The target is RsmD, a 16S rRNA (guanine(966)-N(2))-methyltransferase from a Bacillota bacterium. The site is a strand and the helices beside it, where a hydrophobic patch lies among charged side chains.

Target sequence: MRIIAGVAKGRRLKTPKGLQTRPTSARVRESLFNILGSRIIDRAFLDLFAGSGVLGIEALSRGAARCVFIEKQPRNAQLIRENLAISGLAELAQVYTMDVLKGISVLGRKGETFSVITLDPPYGSPMAQRTIDALVQWDLCPAGGLIIVEHSAKDLIEPGEDKGFDLWRRESYGGTSLSFFVRGGGELSS

Starting binder, a 66-residue minibinder: MIDELKEILVKYVEKYGDDKDEEELKEIFDEAAEFAKKSGKLDPEEIETIAEFYYQELLNRRYRKQ

Modelled complex:
């Protein structure tokens, strides 16, 4: 698994072993960051259900100012740390080995915000919607920011009514979809 | 309250923690959490979550210094 662009371009990251962890494909990663464009440059990135950390590390390589990774599985969190060392980007990163919803609550209590937030929860589980709801509740995504969900193409993912997020784009890659929800600038924030 | 717990943990680690391994640091953070719970000011589960978060933050700081 290789970093596609930026200062760590071409670095080979370690991948999880076994059938239970599936890294985001290079095609999906390339499409995601082409859509994001310059929106990550000098901005904070939050990688939830981070797995190997490839999304957050790609963001750092492409110019994100910093990345926070939350990964519940200790083996995967260690893999993220190893991959950060391989990429030379560890100084811009923080890795938390903990439950995603708990991590969101503490980040929110600290007043942290992230211009781009990705989540790749287990397909068909309620965690995708629960995580979106927590991100909204704790106000981690500022005006103009993005929440990006990787999900099964057959899952319906919505931010909910009156929460200030709109579906900006939905892209399909066979059985996988990316849904991009944008936090409106809002009449209250401009 | 979150800043209060963080301040206690940082001071303790700065004075006594330079040679402590990850397990010893975890015990320190668990002890600080148990002390904070006795105040009764916050939900015990929230205190445990906050203590765990700052323990992880300290580990992140050590990782960066490699």
């Amino acid at each position: 698994m290789r970093i596609i662009a930026g200062v760590a371009k071409g670095r080979r990251l370690k991948t999880p072993k076994g059938l239970q962890t599936r890294p985001t494909s290079a095609r999906v990663r390339e499409s995601l960051f082409n859509i994001l464009g310059s929106r990550i440059i000098d901005r904070a990135f939050l990688d939830l259900f981070a797995g190997s950390g490839v999304l957050g590390i790609e963001a750092l390589s492409r110019g994100a100012a910093r990345c926070v990774f939350i990964e519940k599985q200790p083996r995967n969190a260690q893999l993220i740390r190893e991959n950060l060392a391989i990429s030379g980007l560890a100084e811009l990163a923080q890795v938390y080995t903990m439950d995603v919803l708990k991590g969101i609550s503490v980040l929110g209590r600290k007043g942290e915000t992230f211009s781009v937030i990705t989540l790749d929860p287990p397909y068909g589980s309620p965690m995708a919607q629960r995580t979106i709801d927590a991100l909204v509740q704790w106000d981690l995504c500022p005006a103009g920011g993005l929440i990006i969900v990787e999900h099964s193409a057959k899952d319906l993912i919505e931010p909910g009514e009156d929460k200030g997020f709109d579906l900006w784009r939905r892209e399909s890659y066979g059985g996988t979809s990316l849904s991009f929800f944008v936090r409106g600038g809002g009449e209250l924030s401009s | 309250m979150i800043d209060e717990l963080k301040e206690i943990l940082v001071k303790y680690v700065e004075k006594y923690g330079d040679d402590k391994d990850e397990e010893e640091l975890k015990e320190i953070f668990d002890e600080a959490a148990e002390f904070a719970k006795k105040s009764g000011k916050l939900d015990p589960e929230e205190i445990e979550t906050i203590a765990e978060f700052y323990y992880q933050e300290l580990l992140n700081r050590r990782y960066r210094k490699q």

Every structure and outcome here comes from computer prediction, not measurement. Each step alters the template, the best design so far.

What do F53K, Y63L and R64N do? The binder's Phe53 packs against the target's Tyr96, Met98, Val106, Leu107 and Lys110. Its Tyr63 rests on target Arg81, and its Arg64 meets Glu91 and hydrogen-bonds to the Ala93 backbone.

Prediction: Predicted affinity falls, and the binder has no reliable placement. Putting a charged lysine in the hydrophobic patch is a likely cause, though the substitutions are not separated.

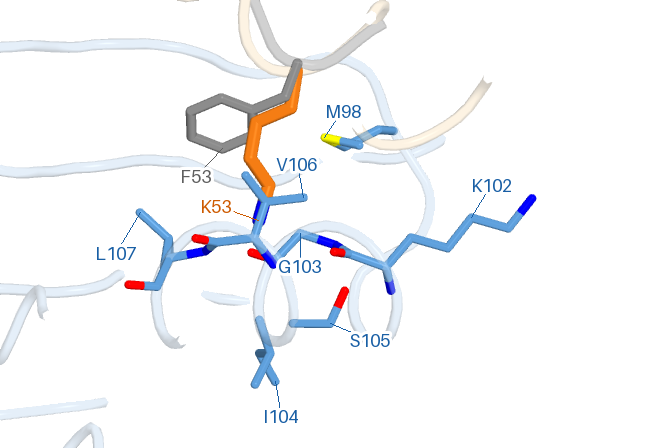
F53K overlaid on the template's pose near target Met98, Val106 and Leu107, with the old side chain gray, the new one orange and target residues blue. The close-ups each come from a single predicted structure, whose polar contacts are dashed; a bond that most other predictions lack is treated as absent in the text.

What about E27K with R64K? Binder Glu27 has no steady contact with the target, while Arg64 reaches target Glu91 and Ala93.

Prediction: Predicted affinity holds level, so the template stays. Lys27 remains out of contact, and Lys64, also long and positive, keeps arginine's interactions.

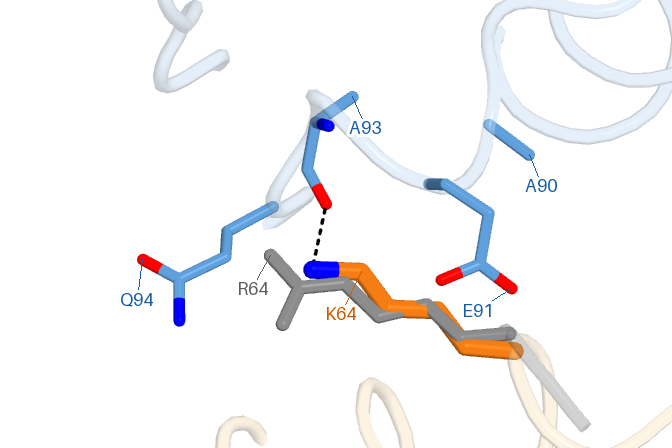
R64K beside target Glu91 and Ala93.

How do E52F, F53A and E57M fare? Binder Glu52 grazes target Thr97, Phe53 covers the patch, and Glu57 forms a salt bridge with target Lys110.

Prediction: Predicted affinity falls, leaving the pose uncertain. Alanine probably leaves the patch uncovered, and methionine cannot form the salt bridge.

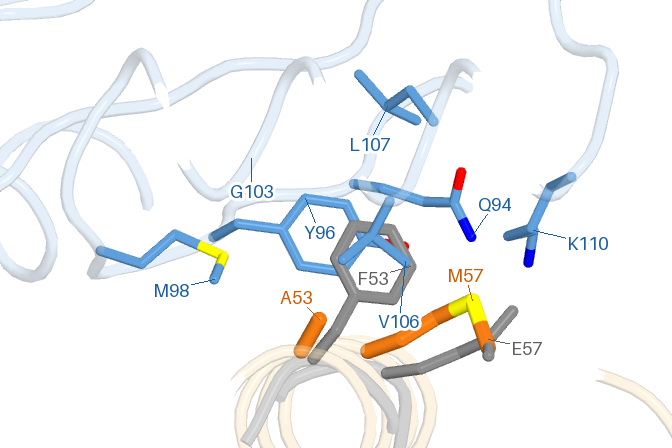
F53A and E57M overlaid on the template's pose near target Tyr96, Val106 and Lys110.

What follows from Y12L, Y63A and R64K? Binder Tyr12 makes no lasting target contact, Tyr63 lies on Arg81, and Arg64 meets Glu91 and Ala93.

Prediction: There is little change in predicted affinity, and the template stands. Leu12 stays clear, Lys64 preserves the old contacts, and Ala63 loses Arg81, suggesting that this contact is dispensable here.

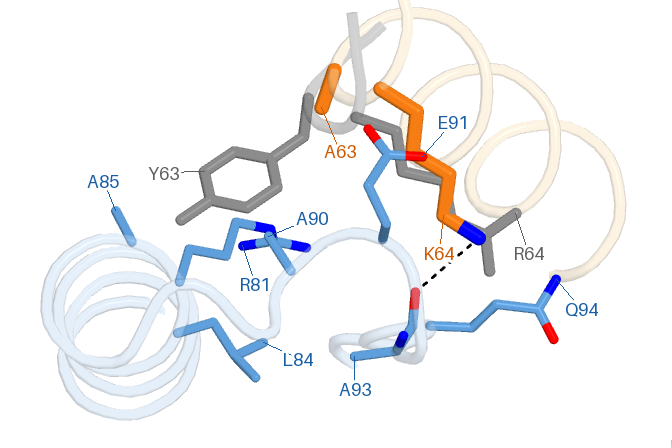
R64K and Y63A near target Arg81, Glu91 and Ala93.

What if the binder takes F53W, E57R and R64W? These replace the ring on the patch, the partner of target Lys110 and the residue bonded to target Ala93.

Prediction: Predicted affinity falls, with no dependable pose. Arg57 may repel Lys110, and either tryptophan may be too bulky.

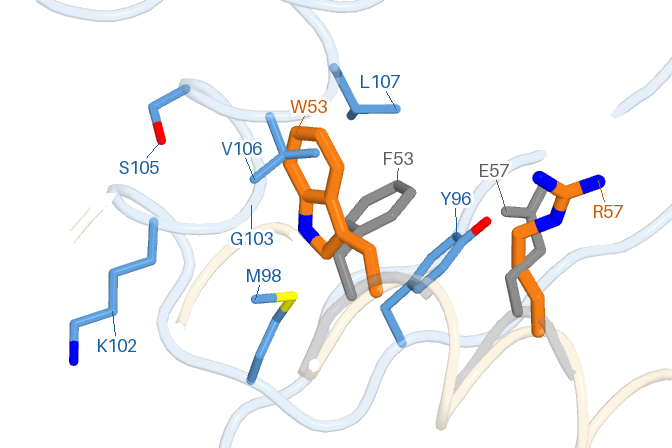
F53W and E57R overlaid on the template's pose near target Tyr96, Met98 and Val106.

And F53R with E57S? Binder Phe53 and Glu57 both touch target Lys110, the first by packing and the second by charge pairing.

Prediction: The binder finds no clear position as predicted affinity falls. Arginine likely suits neither the greasy patch nor the nearby lysine, and serine gives up the salt bridge.

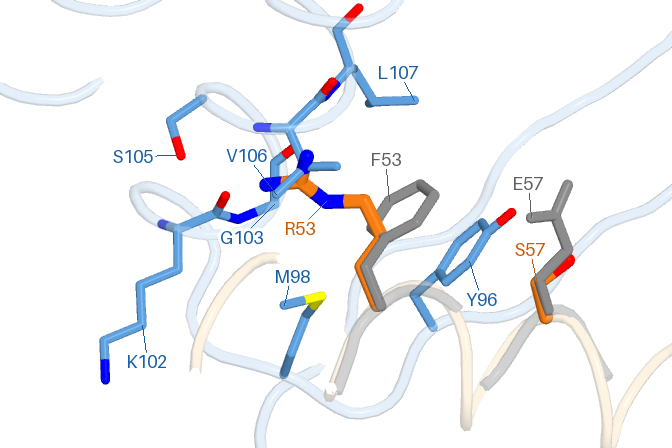
F53R and E57S overlaid on the template's pose near target Tyr96, Met98 and Leu107.

What comes of E57Q, N60D and Y63E? Binder Glu57 pairs with target Lys110, and Tyr63 leans on Arg81. Asn60 packs against the target's Gln94 and Val95 and hydrogen-bonds to the Val95 backbone.

Prediction: Predicted affinity falls, and the pose is unresolved even with Phe53 intact. Aspartate lacks asparagine's hydrogen-bond donor, which may matter against the strand, but the other substitutions could contribute.

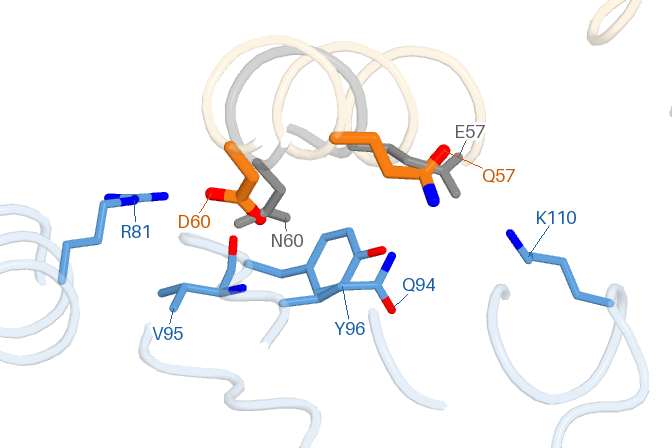
N60D and E57Q overlaid on the template's pose near target Gln94, Val95 and Lys110.

What happens with E27K, P44L and R64K? Neither binder Glu27 nor Pro44, early in the third helix, touches the target steadily. Arg64 contacts Glu91 and Ala93.

Prediction: Predicted affinity rises sharply, and this becomes the template. Lys27 and Leu44 stay off the target, and Lys64 keeps the old contacts. Binder Phe35 now packs on target Val106, Arg109 and Lys110, while Glu57 loses its salt bridge. E27K with R64K was neutral earlier, which points to P44L, at least in their company. Replacing the rigid proline may let the helices settle differently.

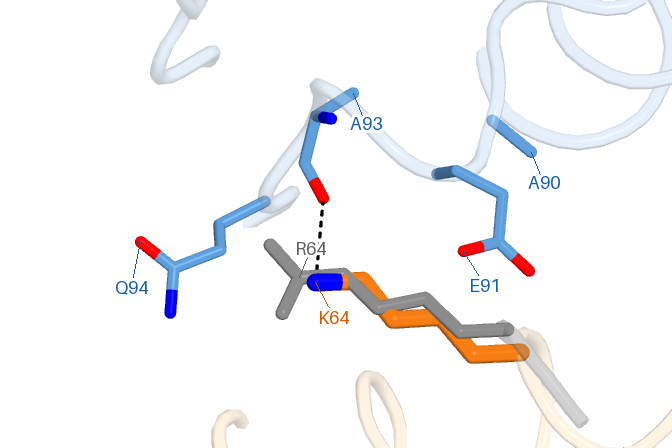
R64K near target Ala90, Glu91 and Ala93.

How does this template respond to D21S and Y63A? Binder Asp21 sits in a loop without steady target contact, and Tyr63 packs on Arg81.

Prediction: Predicted affinity falls. Ser21 stays off the target, and Ala63 only brushes Arg81. Y63A was tolerated earlier, so the cause may be the loop substitution or a greater need for tyrosine in this template.

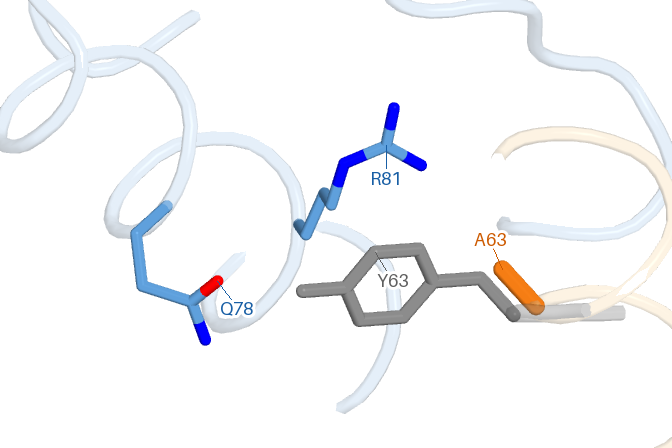
Y63A near target Gln78 and Arg81.

What is the effect of L42R, E46Q and K64M? Binder Leu42 grazes target Arg109, Glu46 forms a salt bridge with it, and Lys64 meets Glu91 and Ala93.

Prediction: Predicted affinity falls steeply, and no trustworthy pose emerges. Removing a negative charge and adding a positive one beside Arg109 probably hurts, as may losing the lysine's bond to Ala93.

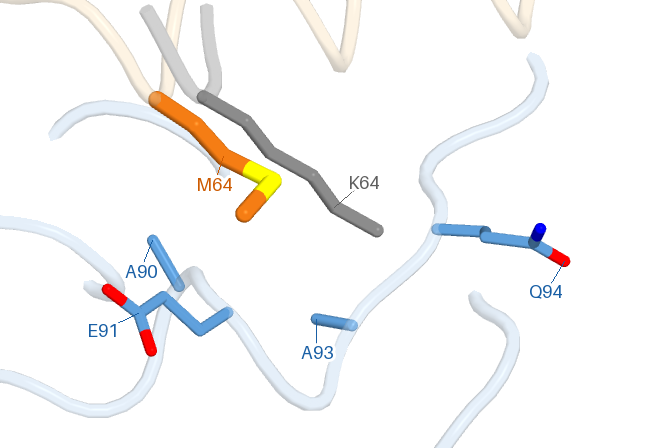
K64M beside target Glu91 and Ala93.

What about L59V with K64R? Binder Leu59 makes only glancing contact with target Arg81, and Lys64 lies against Glu91 and bonds to Ala93.

Prediction: Predicted affinity is about the same, and the template is kept. Val59 still skims Arg81, while Arg64 lightly touches Ala90, Glu91, Ala93 and Gln94. The exact contacts at this end seem to matter little.

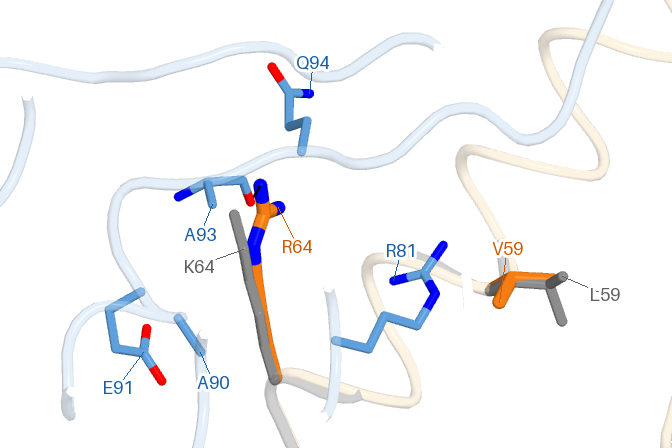
K64R and L59V near target Arg81, Glu91 and Ala93.

Where do E45K, F53P and K64R lead? Binder Glu45 brushes target Lys102, Phe53 occupies the patch, and Lys64 reaches Glu91 and Ala93.

Prediction: Predicted affinity falls a long way, with the placement in doubt. Proline removes the ring and likely distorts the helix, while Lys45 may repel Lys102.

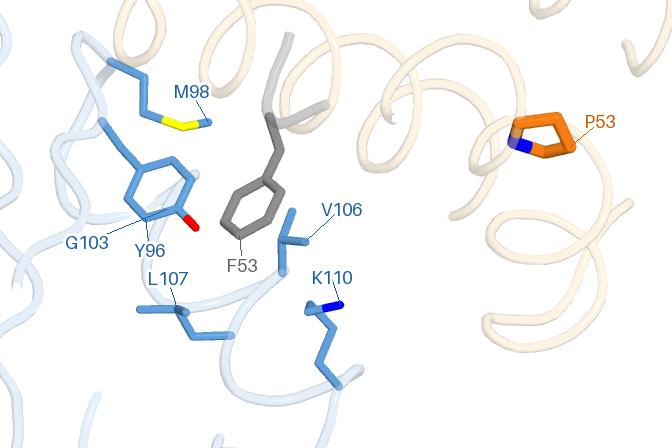
F53P overlaid on the template's pose near target Tyr96, Val106 and Leu107.

How do E46N, F53W and Q56A play out? Binder Glu46 pairs with target Arg109, and Phe53 fills the patch. Gln56 packs on target Tyr96 and Thr97 and hydrogen-bonds to Thr97, including its backbone.

Prediction: A large fall in predicted affinity follows. Trp53 touches the same residues as phenylalanine, but Asn46 offers Arg109 only a hydrogen bond, Ala56 retains just Tyr96, and binder Glu52 loses its packing on Met98. The weakened polar contacts are plausible causes, though tryptophan may also fit less well.

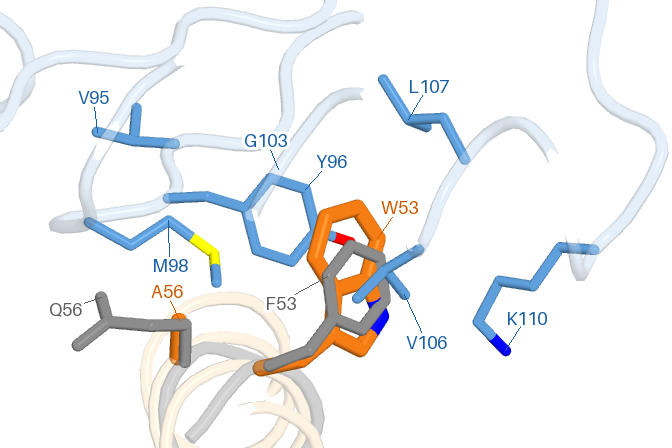
F53W and Q56A near target Tyr96, Met98 and Val106.

What do E52Y, F53L and Q56I bring? Binder Glu52 lies on target Met98, Phe53 on the patch, and Gln56 along Tyr96 and Thr97.

Prediction: Predicted affinity falls heavily, without a convincing pose. Isoleucine cannot make glutamine's hydrogen bonds, and leucine may cover too little of the patch.

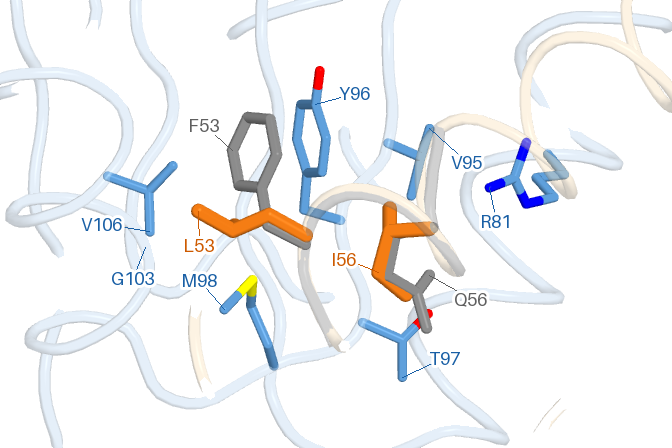
F53L and Q56I overlaid on the template's pose near target Tyr96, Thr97 and Met98.

What if F35R joins F53L and K64R? Binder Phe35 packs on target Val106, Arg109 and Lys110, next to Phe53 on the patch. Lys64 contacts Glu91 and Ala93.

Prediction: The pose becomes uncertain, and predicted affinity falls markedly. K64R was tolerated before, so suspicion rests on the lost rings and the positive charge placed near Arg109 and Lys110.

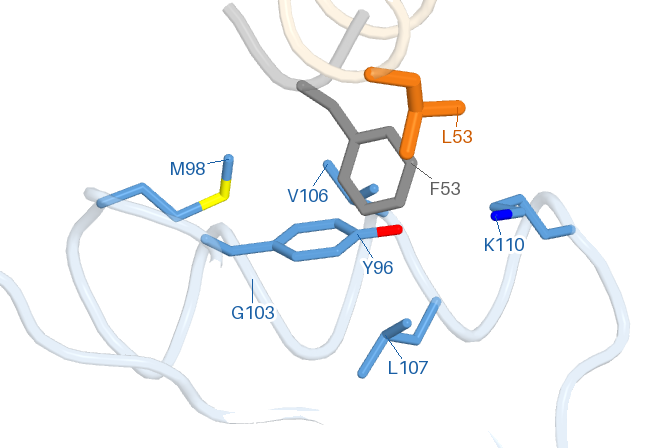
F53L near target Tyr96, Met98 and Leu107.

How do Q56L and E57R fare? Binder Gln56 hydrogen-bonds to target Thr97, and in this template Glu57 hydrogen-bonds to Gln94 and Tyr96.

Prediction: Predicted affinity falls sharply, and the binder has no settled position. Both substitutions probably disrupt bonding along the strand, and arginine may be repelled by Lys110.

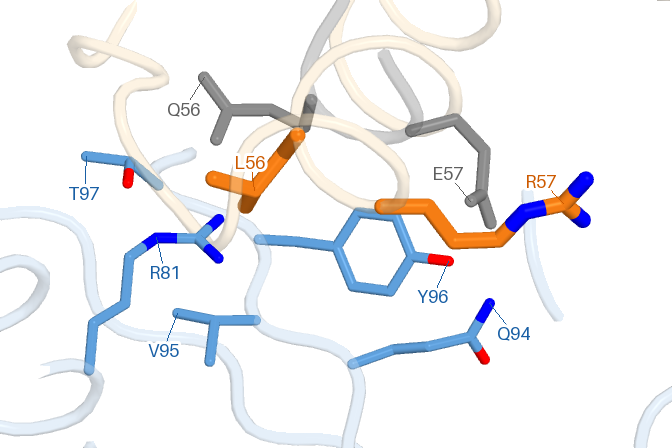
Q56L and E57R overlaid on the template's pose near target Gln94, Tyr96 and Thr97.

What results from F35V with L59I? Binder Phe35 rests on target Val106, Arg109 and Lys110, and Leu59 grazes Arg81.

Prediction: Predicted affinity rises, making this the template. Val35 packs only on Arg109, and Ile59 still grazes Arg81. Binder Lys38 gains a hydrogen bond to the Arg109 backbone, and Ser39 packs on and bonds to that arginine, while Tyr54 loses a hydrogen bond to target Lys110. The smaller valine may let the second helix close in, although its effect is not isolated from L59I.

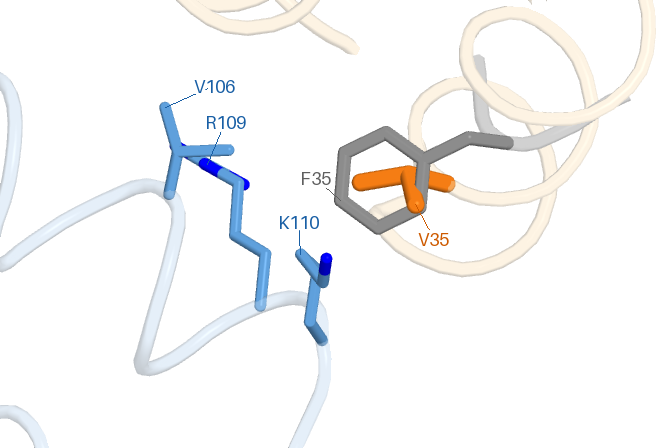
F35V beside target Val106, Arg109 and Lys110.

The best design overall carries E27K, F35V, P44L, L59I and R64K, with a confidently modelled interface and a predicted affinity far above the starting binder's.

Final sequence: MIDELKEILVKYVEKYGDDKDEEELKKIFDEAAEVAKKSGKLDLEEIETIAEFYYQELINRRYKKQ

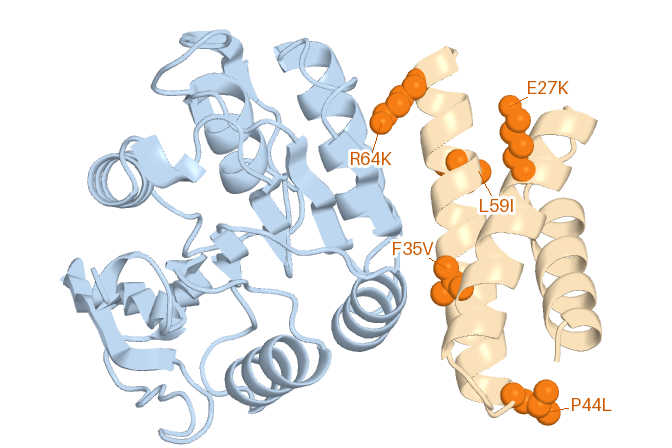
The final complex, with the target pale blue, the binder pale orange and side chains that differ from the start as orange spheres.

What does this target want from a binder? The predictions favor phenylalanine at binder position 53, on the patch around target Tyr96, Met98, Val106 and Leu107. Along the target's strand they favor polar side chains that can hydrogen-bond: Gln56, Glu57 and Asn60. Target Arg109 is best served by the binder's acidic Glu46, supported by a compact Val35, Lys38 and Ser39. Every variant altering position 46, 53, 56, 57 or 60 fares worse, though always with other substitutions present.

At the edge, binder position 64 accepts lysine or arginine, and Tyr63 is the safer choice against target Arg81. Leucine is favored over proline at 44, despite making no steady contact. The predictions argue against charge or proline on the patch, hydrophobic replacements for the strand's hydrogen-bonding partners, and added positive charge facing target Arg109 and Lys110.